The binder covered a mostly helical face of a HEAT repeat domain-containing protein, where nonpolar and aromatic side chains lay among lysines and arginines. It was a 92-residue minibinder that met this surface mainly through its first two helices and the loop between them.

Target sequence: MSCATSEAALVALDQIDRDHYADRLEAVLSDDHHAARRNALISLFKLRGEDVLDDAIGLAADPSDRVRKWAAHVLGGIDDDRARTTLEGLAMSDDSDIVALTARHARSVDPDRFRRRFAGALEEGDTLLPGEDLLNRQPTL

Starting binder: DEPFSLASDIIFFLLMKFDNLDPKDADLMDKVVVRLMKFLFKADSVSEVIKKAEKELKEAKNKNVKERIKEIIAELKKLVAKGFNKIPPSNR

All structures here were modeled, so every effect on binding is a prediction and none was measured. Each step was compared with the parent sequence, meaning the best design up to that point. Mutations always refer to the binder.

Step 1 tried E75Y, which ranked far lower than the starting design. Binder E75, in helix 4, had no consistent contact with the target, yet the tyrosine variant could not be placed reliably. The contacts did not explain the loss.

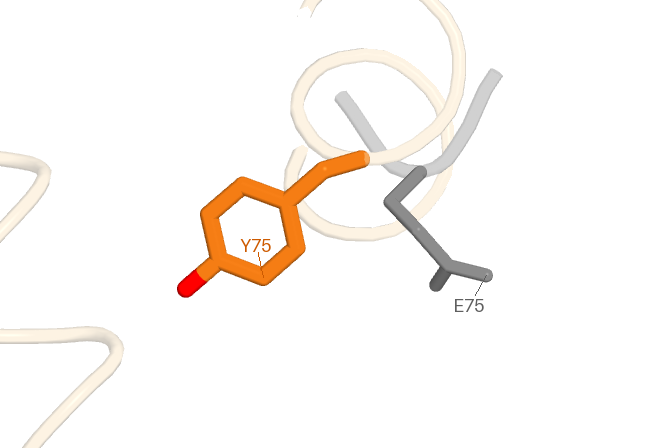
E75Y overlaid on the earlier pose, with the old side chain gray and the new one orange; target residues, blue elsewhere, are too distant to appear. The close-ups each come from a single predicted structure, whose polar contacts are dashed; the description keeps to bonds found in a majority of the models.

Step 2 combined I11T/F12E/L15H and was expected to be a much weaker binder. In helix 1, I11 had rested against target H105, F12 against H105, F114 and R117, and L15 against H73, I98 and T102. The variant had no dependable binding position. Making these neighbors polar together may have removed too much nonpolar surface, but this step could not single out a mutation.

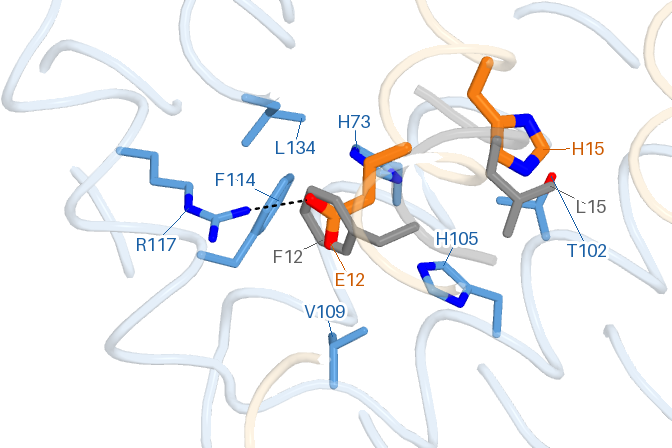
F12E and L15H with target H73, T102, H105, F114 and R117.

L15W, in step 3, ranked far lower. Leucine had fitted among target H73, I98 and T102 while its backbone hydrogen-bonded to K69. No clear binding arrangement emerged with tryptophan, whose large ring probably did not fit that space.

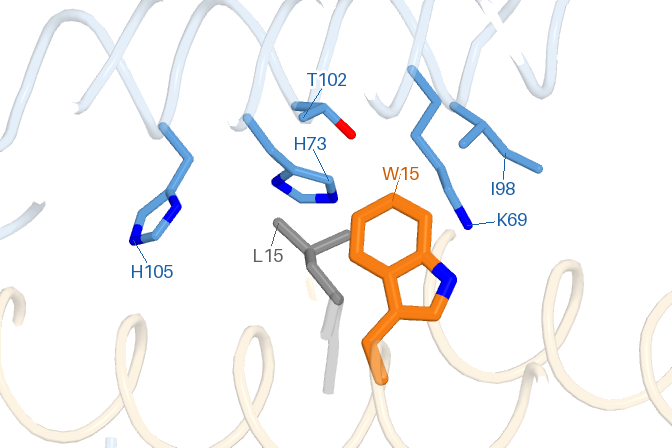
L15W among target K69, H73, I98, T102 and H105.

Step 4 tested L15M, which also ranked lower, though less severely. Methionine is nonpolar and close to leucine in size, but it is unbranched and more flexible. Its placement remained uncertain, suggesting that the site around target I98 and T102 favored leucine's shape as well as its hydrophobicity.

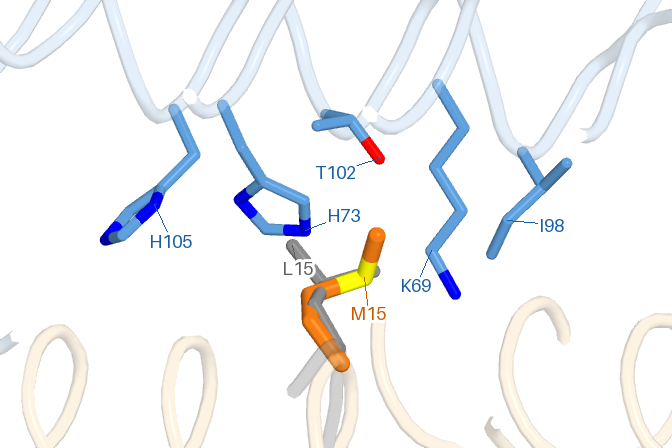
L15M overlaid on the earlier pose, near target H73, I98 and T102.

With D19M, step 5 gave a design expected to bind much more weakly. Binder D19, in the loop after helix 1, had formed salt bridges with target R66 and K69, a hydrogen bond to W70 and a backbone hydrogen bond to R38. The variant found no convincing fit, probably because methionine offered no negative charge to this basic patch.

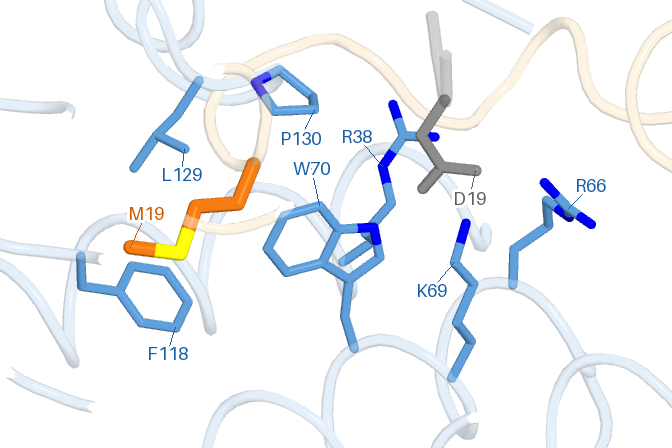
D19M overlaid on the earlier pose, near target R38, R66, K69 and W70.

Step 6 tried F12E alone, and it ranked higher. Glutamate kept phenylalanine's contact with target H105 and F114 while adding a hydrogen bond to H105 and a salt bridge with R117. Its carbon stem could apparently cover the rings while its charged tip paired with polar partners. Binder M16 also gained contact with target F114, and binder F4 lost target V109. F12E entered the parent sequence, which pointed to I11T, L15H or the combination as the trouble in step 2.

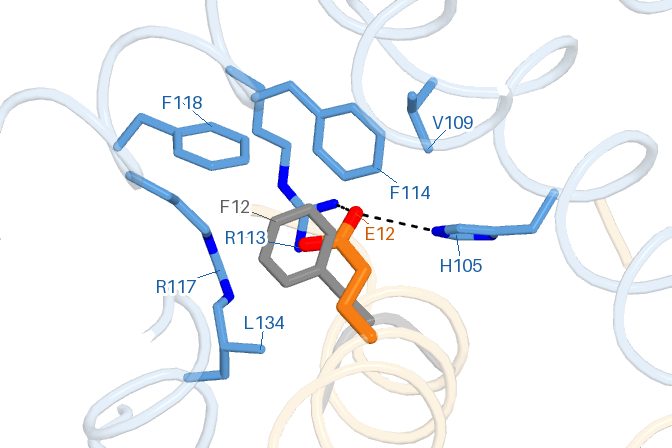
F12E with target H105, F114 and R117.

Step 7, D9L/K17A/E75M, ranked far below the new parent sequence. Binder D9, in helix 1, had formed salt bridges with target R117 and R137, whereas K17 only grazed target G131 and E132, and E75 only brushed L135. The resulting complex was too uncertain to read. Losing the aspartate's charge was a plausible cause, but the other mutations could have contributed.

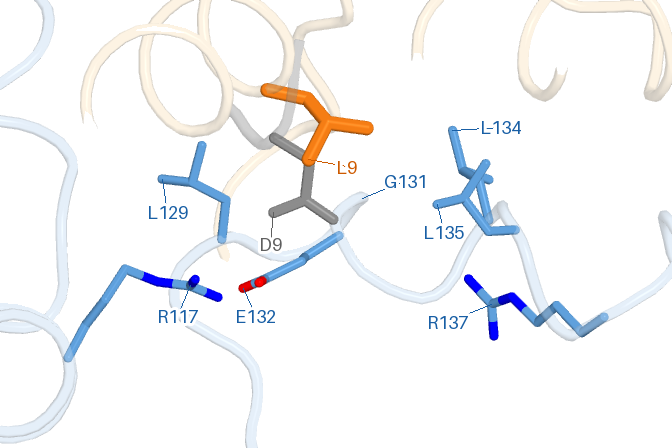
D9L with target R117, L134 and R137.

K38L, in step 8, was expected to make a much weaker binder. This helix 2 lysine had no lasting target contact, and the leucine variant did not settle on a reliable position. No lost interaction accounted for the result.

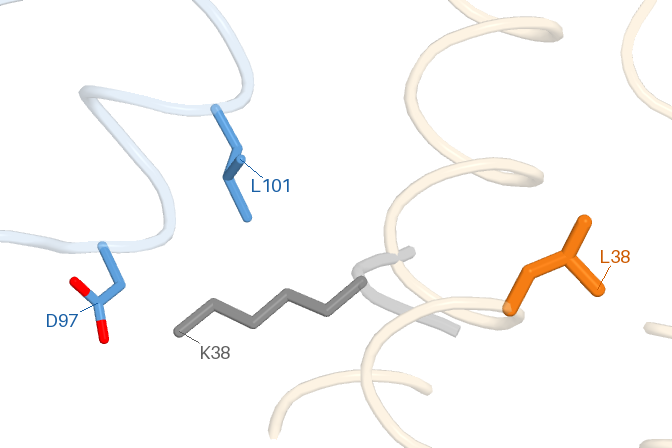
K38L overlaid on the earlier pose, near target D97 and L101.

Step 9 introduced K17M/D19E/F41N and ranked far lower. Binder K17 had been marginal at the interface, D19 had paired with target R66 and K69, and F41, in helix 2, had lain against target L101 and R104. The variant's placement was unresolved. D19E preserved the charge, whereas F41N removed an aromatic ring and may have cost more, though neither was isolated.

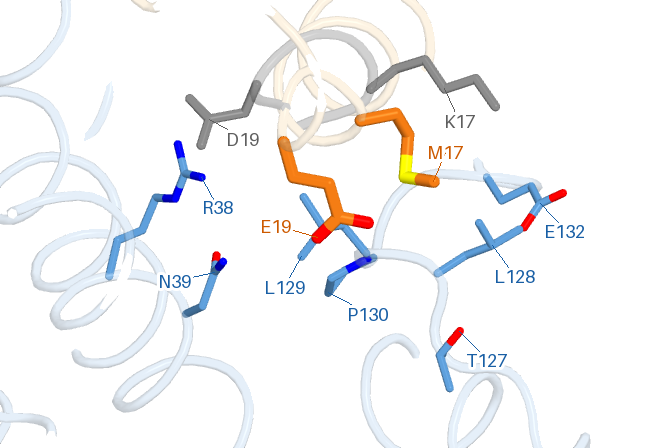
D19E and K17M overlaid on the earlier pose, with target R38, L129, P130 and E132.

For step 10, E12H/M16E/F41R, the expectation was a much weaker binder. No trustworthy complex emerged. Histidine gave up the negative charge that had paired with target R117, glutamate replaced a methionine nestled against target W70, H73 and F114, and arginine brought positive charge to a position beside target R104. Any of these could have hurt.

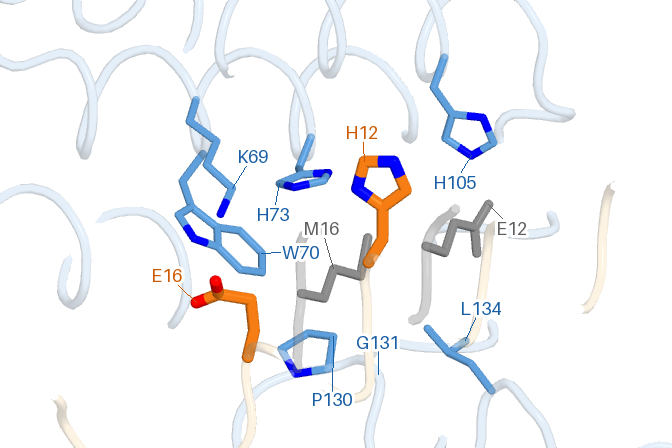
M16E and E12H overlaid on the earlier pose, with target W70, H73 and H105.

Step 11 made the substitution E75D, which ranked far lower. The glutamate had only skimmed target L135, and aspartate kept its charge, yet the binder's position became uncertain. Aspartate is less favorable in helices, so an effect on the binder's own fold was possible, but the contacts gave no answer.

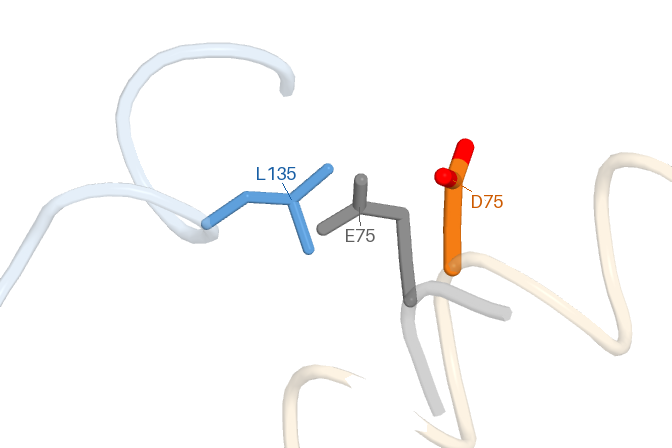
E75D near target L135.

In step 12, M37I was expected to give a stronger binder and was carried forward. Both side chains sat against target L101 from helix 2. The more rigid, branched isoleucine may have fitted that leucine more snugly. Elsewhere, binder N20 gained a hydrogen bond to target R38.

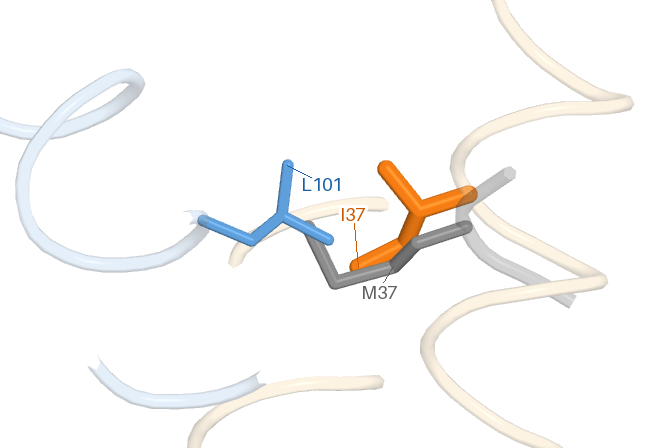
M37I beside target L101.

P3Y/L6D/D9W, tested in step 13, ranked far lower. Binder position 3, in the N-terminal loop, lost its backbone hydrogen bond to target R113. In helix 1, D6 exchanged leucine's contact with target R137 for salt bridges to R113 and R117, while W9 merely leaned on R117, without aspartate's bridges to R117 and R137. The binder shifted, separating its F13 and L79 from target L135 and its N20 from target R38. The new salt bridges apparently could not offset these losses.

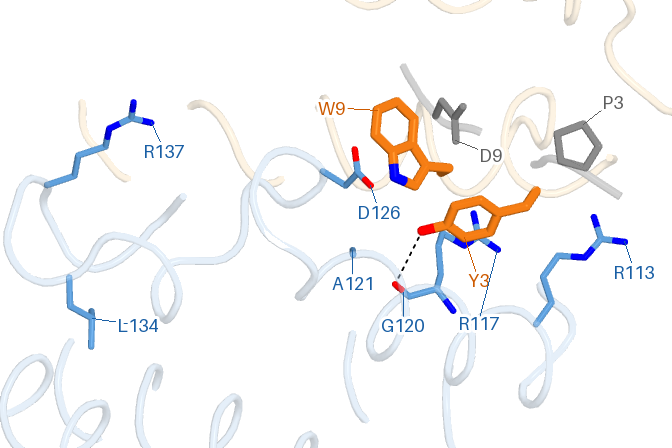
D9W and P3Y with target R113, R117, L134 and R137.

Step 14 brought together D19E/D22A/A26Q, which ranked higher and joined the parent sequence. Binder E19 kept the salt bridges to target R66 and K69 and the hydrogen bond to W70, though it no longer lay as closely against that ring. A salt bridge with target R38 replaced the backbone hydrogen bond, plausibly through glutamate's longer reach. In helix 2, Q26 rested on target R66, which alanine had scarcely reached. Loop position 22 made no regular contact before or after, and binder L79 lost target L135. The gain belonged to the set, although it showed that D19E could be accommodated despite step 9.

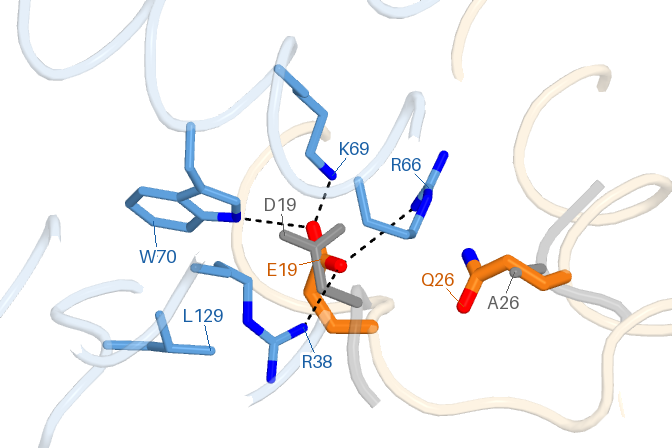
D19E and A26Q with target R38, R66, K69 and W70.

Step 15 tried E75W, and a much weaker binder was expected. Tryptophan replaced a glutamate at the fringe of target L135, and the variant could not be positioned with confidence. Every variant altered at position 75 had fared badly, for reasons the contacts did not reveal.

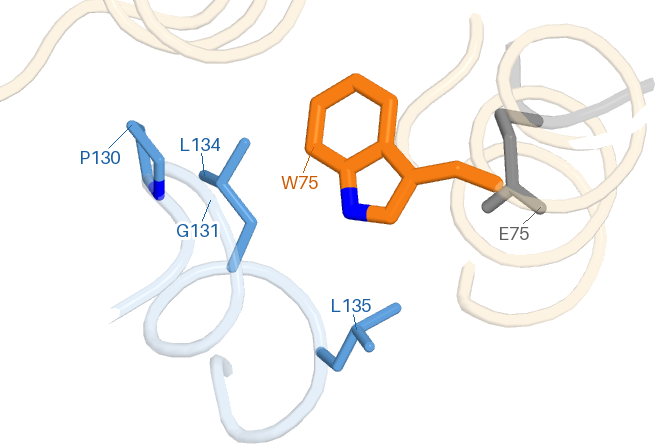
E75W near target P130, G131, L134 and L135.

With P3Q, step 16 ranked about level with the parent sequence. A faint contact with target R113 gave way to an equally faint one with R137, and binder L79 regained target L135. The position appeared peripheral, and the mutation was not kept.

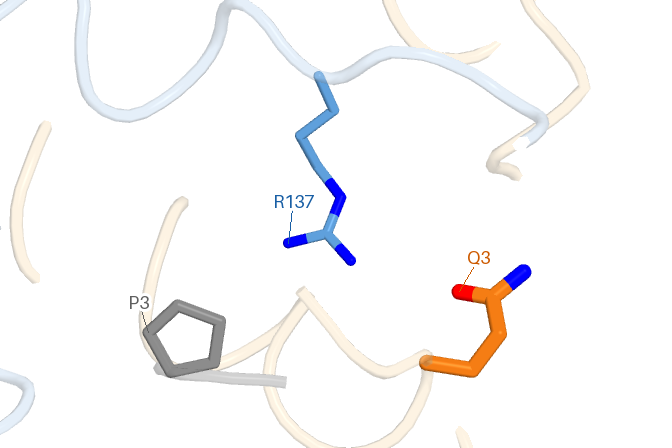
P3Q near target R137, with the old binder overlaid on the new pose.

The best design came from step 14 and carried F12E/D19E/D22A/A26Q/M37I. It ranked far higher than the start, and its interface was predicted with confidence.

Final binder: DEPFSLASDIIEFLLMKFENLAPKDQDLMDKVVVRLIKFLFKADSVSEVIKKAEKELKEAKNKNVKERIKEIIAELKKLVAKGFNKIPPSNR

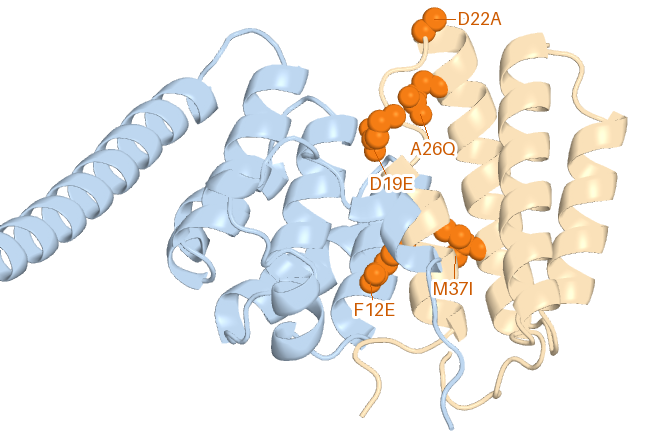
The final complex, with the target pale blue, the binder pale orange and the mutated side chains as orange spheres.

The predictions favored a binder with a closely fitted nonpolar center and acidic groups on either side. In the center, binder L15 suited target H73, I98 and T102, and M16 covered target W70, H73, F114, F118 and P130. Helix 2 laid V33, V34, I37 and F41 along target I98 and L101, with isoleucine preferred over methionine at 37. On one side, binder D9 and E12 paired with target R117, with D9 also reaching R137 and E12 hydrogen-bonding to H105. On the other, an acid at binder position 19 engaged target R38, R66 and K69, supported by binder N20, Q26 and D30.

The predictions argued against replacing L15 with a bulkier or unbranched side chain, or removing the charge at 19. Variants that lost D9, M16 or F41 also ranked lower, though only in combination with other mutations. Binder K38 and E75 were best left alone, even though they made little or no contact with the target.